# Mutating a minibinder against cytochrome c oxidase subunit 6B2

The target is vertebrate cytochrome c oxidase subunit 6B2: MLDVEAQEPPKGKWSTPPFDPRFPSQNQIRNCYQNFLDYHRCLKTRTRRGKSTQPCEYYFRVYHSLCPISWVESWNEQIKNGIFAGKI

The starting minibinder is: SALEEWLAEMLGYNKEIAEDAEEFVEEYKNGEVEDEEEKEDLLDLLSMLETPLSFAENEVIKAKKVKSKDLKKEAKDILKRLKKLIKEREKIAQ

This is the structural model for those sequences.
Amino acid sequence: MLDVEAQEPPKGKWSTPPFDPRFPSQNQIRNCYQNFLDYHRCLKTRTRRGKSTQPCEYYFRVYHSLCPISWVESWNEQIKNGIFAGKI
Amino acid sequence: SALEEWLAEMLGYNKEIAEDAEEFVEEYKNGEVEDEEEKEDLLDLLSMLETPLSFAENEVIKAKKVKSKDLKKEAKDILKRLKKLIKEREKIAQ
């Protein structure tokens, strides 16, 4: 209970993305969206180059901590239907 | 520590992406990227490096949570490589 080294950070802190000066706190929606884009760009480029997509896990963890699940589900559906507005 | 292990894992991911990007840039400079779609993939790869750069600088170097000199040294190397790659994006895009 008072063991400082045994004290775990909150799980949100472990998955909390780094501060990104492109997206100050009032622009978290854009930060979430950018990491979602970067994840899919990473998947596309790594797959096309015959490389493992394991490093794309970085972006996955970031956007899953920032984005409401309903937004992710909507964006994934838009990608599936070919109407997603972001450049992937 | 578990925190430092997590950070080292994320830096490892960033290093692999940076290495691929460096290889891809060399292919472009050697004239091996002739397809416009492949050039767009290169520009996309370079554009997504802003996030790993922010991670290395803010979470590993500037954050007071990390004590490992080895981890900080690795982050500084990755940071330097990522900054160079982002500048290459500008040249390739015009």

All structures and binding effects here are computed rather than measured, and may be mistaken.

## Step 1: Trp51 and Met58

With tryptophan in place of Thr51 and methionine in place of Asn58, the binder comes out far behind the reference, initially the starting design, in the prediction. On helix 3, Thr51 hydrogen-bonds to target Arg22 and Asp38, and Asn58 to the backbone of target Phe19. The variant cannot be placed reliably, plausibly because larger, greasier side chains disrupt those bonds.

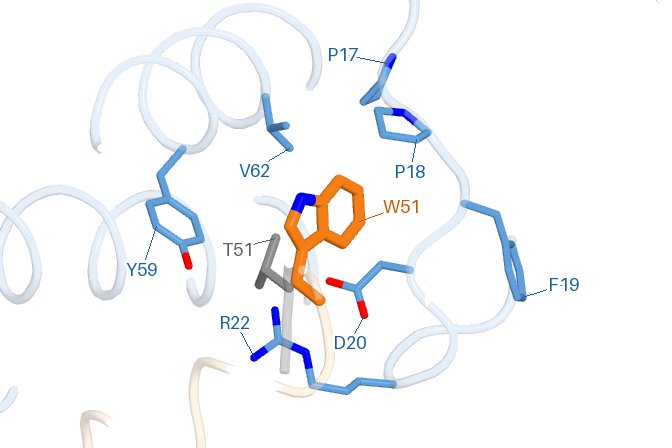
Tryptophan (orange) in place of Thr51 (gray), with target residues in blue, including Phe19, Arg22 and Tyr59. Only one of the repeated predictions is pictured each time, with dashes for its possible hydrogen bonds; the text follows the consensus of the predictions, so the two can differ.

## Step 2: Lys2 and Gln59

Lysine in place of Ala2 and glutamine in place of Glu59 make a poorer predicted binder. Ala2, on helix 1, has no lasting target contact, while Glu59, on helix 3, rests against target Pro18. The new binding mode is uncertain, and these contacts do not explain the loss.

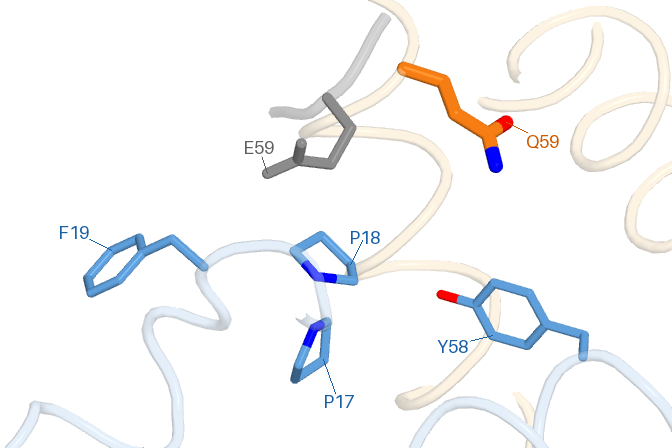
Glutamine in place of Glu59, overlaid on the reference pose near target Pro18 and Phe19.

## Step 3: Val20 and Lys50

The prediction puts valine in place of Asp20, with lysine in place of Glu50, far behind. Binder Asp20, on helix 2, forms salt bridges with target Arg46 and Arg49; Glu50, on helix 3, lies against target Arg22. No dependable complex emerges, perhaps because both mutations remove negative charge facing arginines.

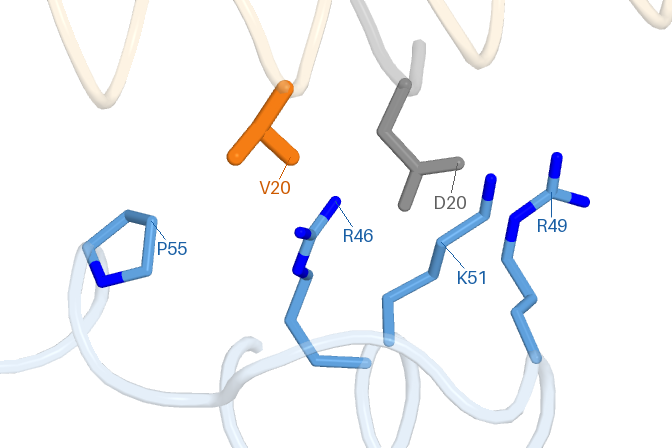
Valine in place of binder Asp20, with target Arg46, Arg49 and Lys51.

## Step 4: Thr13 and Ile58

Threonine in place of Tyr13 and isoleucine in place of Asn58 give a much poorer predicted binder. In the reference, loop residue Tyr13 covers target Gln54, Pro55, Glu57 and Tyr58. The variant's placement is unclear, but threonine offers less surface, and isoleucine's side chain cannot hydrogen-bond to target Phe19.

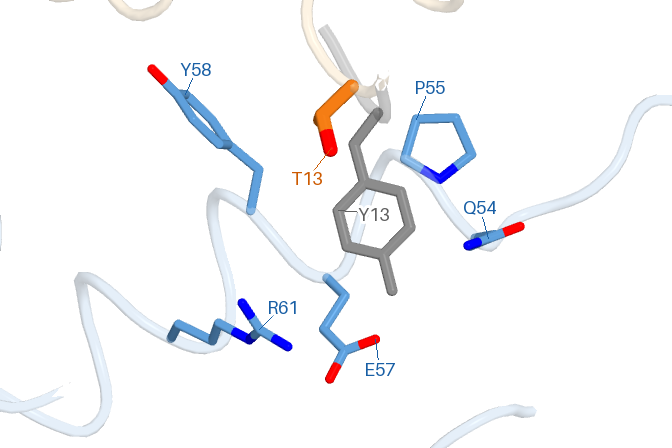
Threonine in place of Tyr13, with target Gln54, Pro55, Glu57 and Tyr58.

## Step 5: Met13 and Trp51

Pairing methionine in place of Tyr13 with tryptophan in place of Thr51 leaves the design far behind in the prediction, with no settled pose. Binder Thr51 sits against target Tyr58 and Tyr59, where tryptophan may be too bulky, though losing the loop's aromatic ring could also matter.

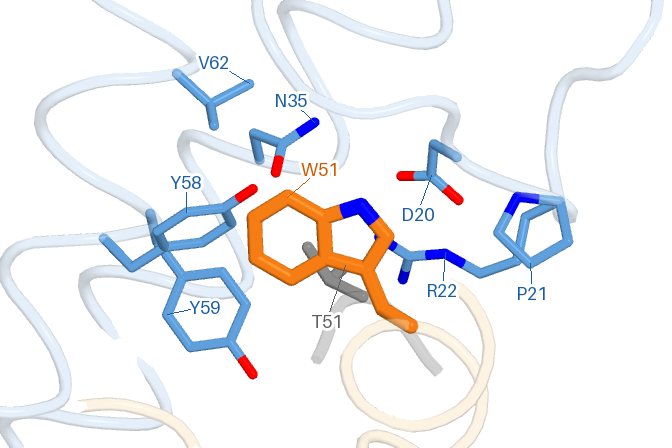
Tryptophan in place of Thr51, with target Arg22, Tyr58 and Tyr59.

## Step 6: Asn41 and Val51

A much poorer predicted binder results from asparagine in place of Asp41 and valine in place of Thr51. Both helix 3 mutations roughly preserve size, which suggests that chemistry matters, although the geometry is unresolved. Asparagine lacks the charge for Asp41's salt bridges to target Lys44 and Arg48, and valine lacks threonine's hydrogen-bonding hydroxyl.

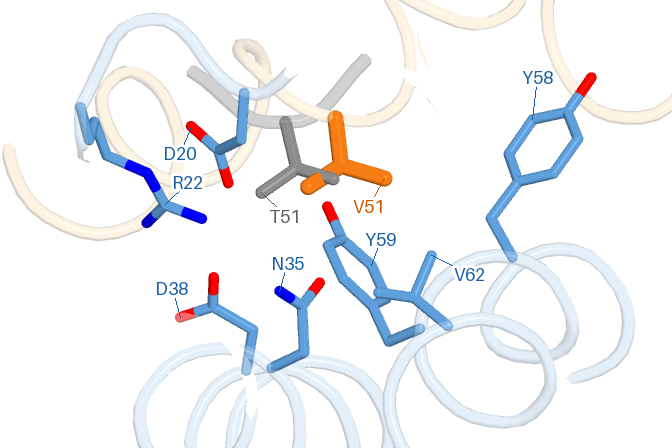
Valine in place of Thr51, with target Arg22, Asp38 and Tyr59.

## Step 7: Gln40 and Trp41

Glutamine in place of Glu40 and tryptophan in place of Asp41 come out far behind in the prediction. On helix 3, Glu40 pairs with target Lys87, and Asp41 with target Lys44 and Arg48. Neutralizing both acids may be why the variant finds no convincing fit.

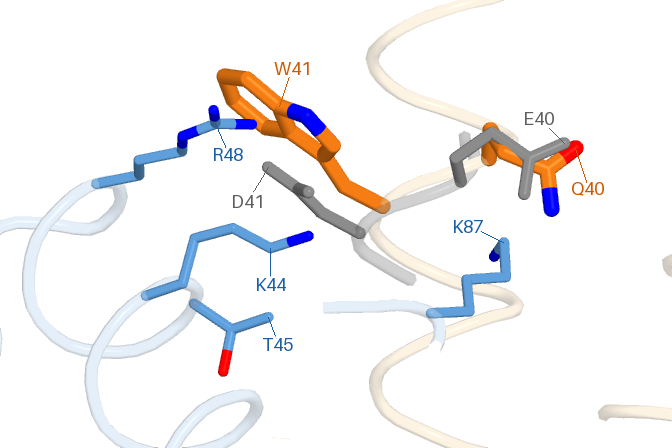
Tryptophan in place of Asp41 and glutamine in place of Glu40, overlaid on the reference pose near target Lys44, Arg48 and Lys87.

## Step 8: Val17 and Ile58

With valine in place of Ile17 and isoleucine in place of Asn58, the design is a much poorer predicted binder, of uncertain orientation. Ile17, on helix 2, meets target Pro55 and Tyr59, which the shorter valine may struggle to reach. Asn58's hydrogen-bonding amide also goes, so neither mutation can be blamed alone.

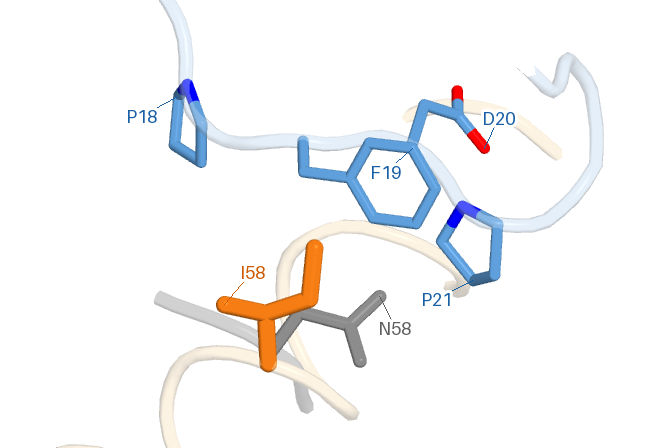
Isoleucine in place of Asn58, with target Phe19 and Pro21.

## Step 9: Tyr3 and Glu24

Tyrosine in place of Leu3 and glutamate in place of Phe24 come out about level in the prediction. On helix 2, Glu24 keeps phenylalanine's contact with target Arg49 and adds salt bridges to it and Arg48. On helix 1, Tyr3 loses leucine's contact with target Trp14, and elsewhere binder Glu37 and Asp44 stop pairing with target Arg48 and Lys44, respectively. Gains and losses seem to cancel, and the reference stays unchanged.

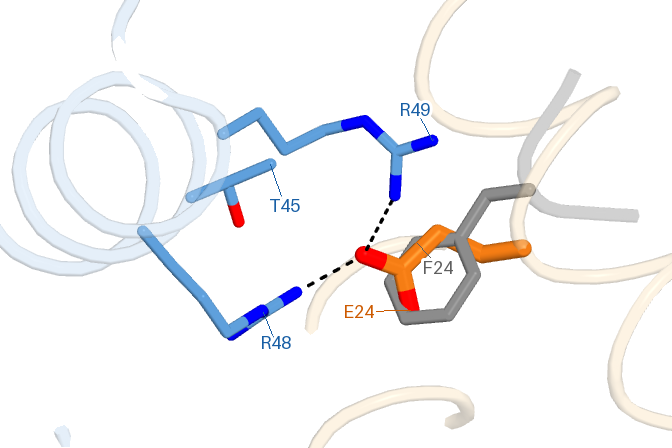
Glutamate in place of Phe24, with target Thr45, Arg48 and Arg49.

## Step 10: Tyr23 and Gln50

Tyrosine in place of Glu23 and glutamine in place of Glu50 yield a poorer predicted binder. Glu23, on helix 2, forms salt bridges with target Arg49 and Lys51, and Glu50 adjoins target Arg22. The modelled complex is unreliable, but lost charge attraction is a reasonable explanation.

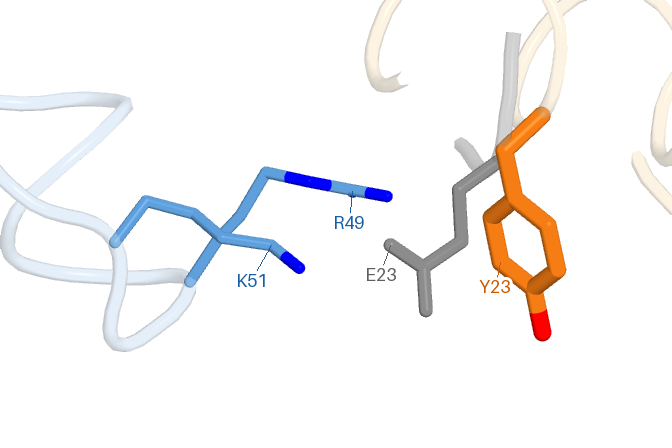
Tyrosine in place of Glu23, with target Arg49 and Lys51.

## Step 11: Lys48 and Asp65

The design falls far behind in the prediction with lysine in place of Met48 and aspartate in place of Lys65. On helix 3, Met48 nestles against target Asp38, Arg41 and Cys42, whereas Lys65 makes no consistent contact. Burying a positive charge beside target Arg41 may be costly, though no trustworthy pose confirms this.

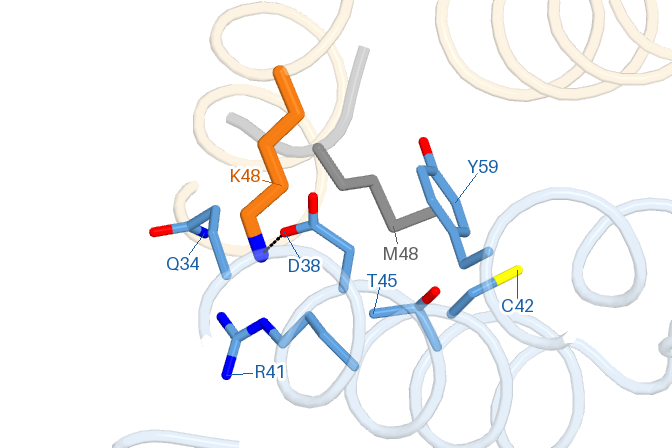
Lysine in place of Met48, with target Asp38, Arg41 and Cys42.

## Step 12: Met2 and Tyr44

Methionine in place of Ala2 and tyrosine in place of Asp44 produce a much poorer predicted binder, with no clear binding mode. Ala2 has no regular partner, but Asp44, on helix 3, forms salt bridges with target Lys44 and Lys87. A bulky neutral ring probably suits those lysines less well.

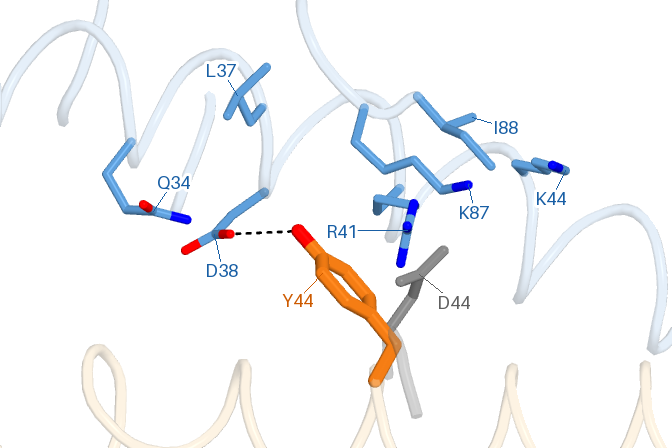
Tyrosine in place of Asp44, with target Arg41, Lys44 and Lys87.

## Step 13: Phe3 and Phe48

Phenylalanine in place of both Leu3 and Met48 comes out far behind in the prediction. The reference uses Leu3 against target Trp14 and Met48 against the target helix bearing Cys42. A rigid ring may not fit where flexible methionine does, but the variant's position is too uncertain to tell.

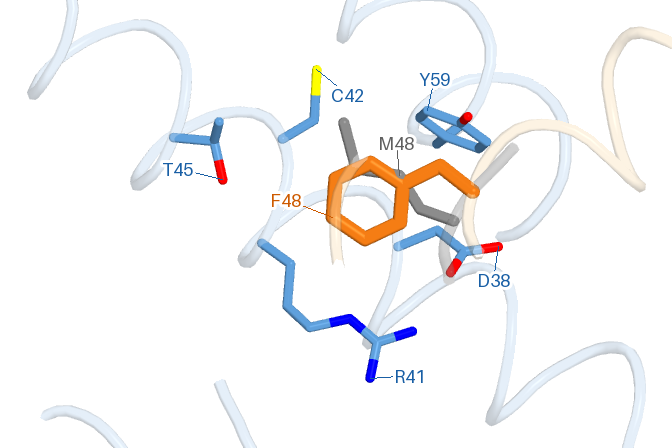
Phenylalanine in place of Met48, with target Arg41, Cys42 and Tyr59.

## Step 14: Asn10 and Ile48

Asparagine in place of Met10 and isoleucine in place of Met48 make a far better predicted binder, which becomes the reference. On helix 1, Met10 lies against target Tyr58 and Arg61, whereas Asn10 only grazes target Trp14, Pro18 and Tyr58. Ile48 keeps methionine's contacts with target Asp38 and Cys42 and its backbone hydrogen bond to Tyr59, while trading packing against Arg41 for Tyr59.

The binder also shifts. Its Asp44 pairs with target Arg41, its Asn14 and Leu45 reach target Pro55 and Thr45, respectively, and its Tyr13 leaves target Gln54, Pro55 and Glu57. Compact, branched isoleucine may seat helix 3 better, or the smaller Asn10 may permit the shift; their effects cannot be separated.

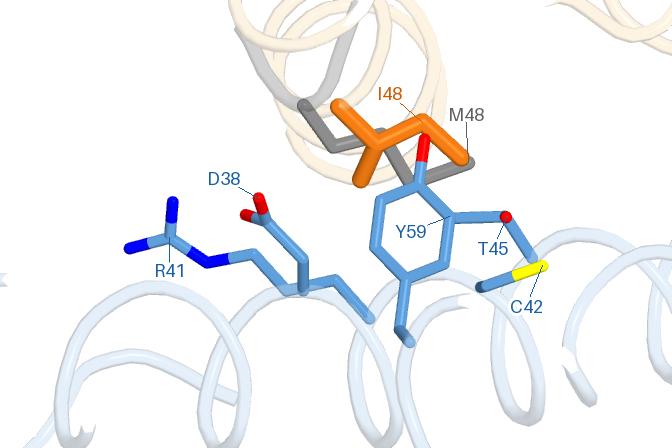
Isoleucine in place of Met48, with target Asp38, Cys42 and Tyr59.

## Step 15: Glu11 and Gln41

Glutamate in place of Leu11 and glutamine in place of Asp41 come out behind the new reference in the prediction. On helix 1, Glu11 gives up leucine's contact with target Pro18. Gln41 touches target Arg48 but lacks aspartate's salt bridges to it and Lys44. As the pose moves, binder Asp44 also loses its bridges to target Arg41 and Lys44, suggesting that both packing and charge pairing suffer.

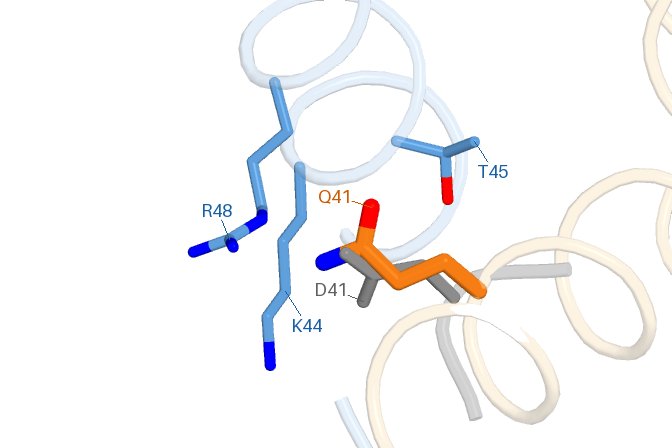
Glutamine in place of Asp41, with target Lys44, Thr45 and Arg48.

## Step 16: Asn20 and Gln27

With asparagine in place of Asp20 and glutamine in place of Glu27, the design is a much poorer predicted binder and cannot be positioned with confidence. On helix 2, Asp20 pairs with target Arg46, Arg49 and Lys51, and Glu27 with target Arg49. The amides nearly preserve shape, so charge is probably what counts.

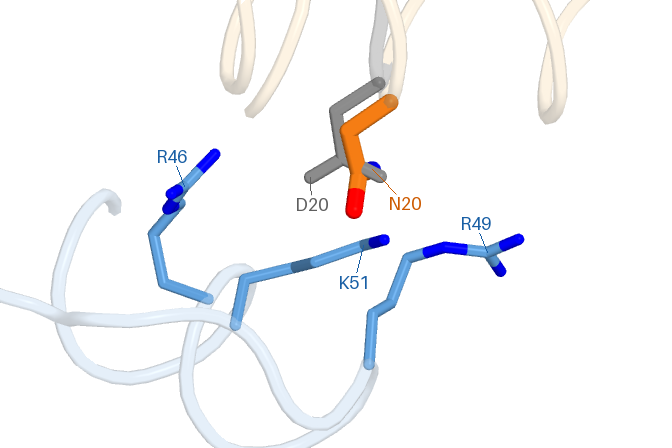
Asparagine in place of binder Asp20, with target Arg46, Arg49 and Lys51.

## Step 17: Ser24 and Leu48

Serine in place of Phe24 and leucine in place of Ile48 land far behind in the prediction. Ser24 exchanges ring packing against target Arg49 for a hydrogen bond. Leu48 keeps isoleucine's partners, yet binder Thr51 loses its hydrogen bond to target Asp38, and binder Asp44 its bridge to target Arg41. Altered branching may unsettle these neighbours, or the missing ring may be responsible.

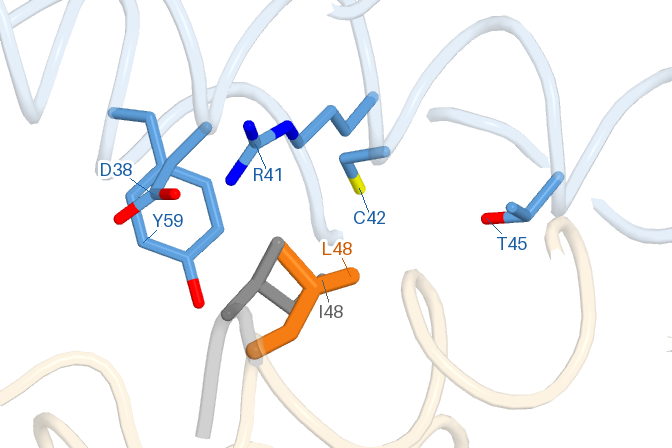
Leucine in place of Ile48, with target Asp38, Cys42 and Tyr59.

## Step 18: Leu17 and Phe45

Leucine in place of Ile17 and phenylalanine in place of Leu45 come out ahead in the prediction, and both are kept. Leu17 retains contact with target Arg46 and Pro55 and adds Cys42. On helix 3, Phe45 extends leucine's contact with target Thr45 to Cys42 and Arg46. Fuller hydrophobic packing there appears to outweigh binder Asp44's lost salt bridges to target Arg41 and Lys44.

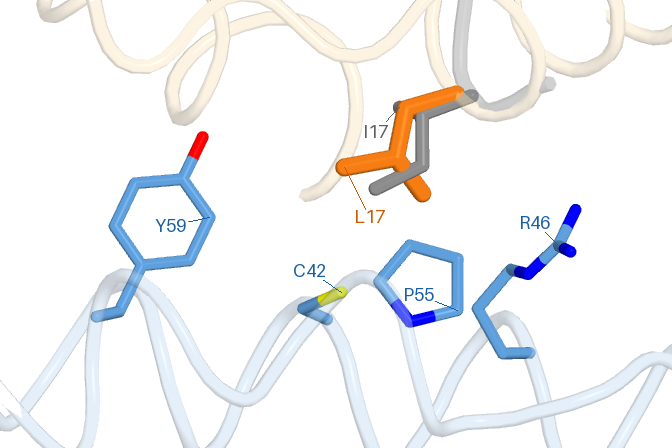
Leucine in place of Ile17, with target Cys42, Arg46 and Pro55.

## The resulting design

The best design carries Asn10, Leu17, Phe45 and Ile48, and is a far better predicted binder than the start, with a confidently modelled interface: SALEEWLAENLGYNKELAEDAEEFVEEYKNGEVEDEEEKEDLLDFLSILETPLSFAENEVIKAKKVKSKDLKKEAKDILKRLKKLIKEREKIAQ

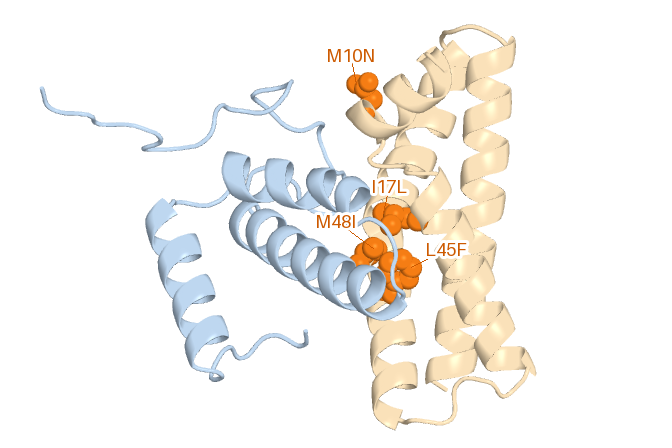
The final complex, with the target pale blue, the binder pale orange and the mutated side chains as orange spheres.

## What this target wants from a binder

The predictions favor a hydrophobic centre around target Cys42, made of binder Leu17, Phe45 and Ile48, with Phe24 alongside against target Thr45 and Arg49. Shape seems important at binder position 48, where variants carrying lysine, phenylalanine or leucine all fall far behind.

Around that centre, they favor acids: binder Asp20, Glu23 and Glu27 facing target Arg46, Arg49 and Lys51, and binder Glu37, Glu40, Asp41 and Asp44 facing target Lys44, Arg48 and Lys87. Further along helix 3, they favor a small polar Thr51, hydrogen-bonded to target Arg22 and Asp38, and a polar Asn58, which joins binder Phe55 against the target loop from Pro18 to Pro21.

Because the mutations come in pairs, each positional preference is an inference. Within that limit, the predictions argue against neutralizing the interface acids, putting hydrophobic side chains at binder positions 51 and 58, or adding charge or a ring at 48.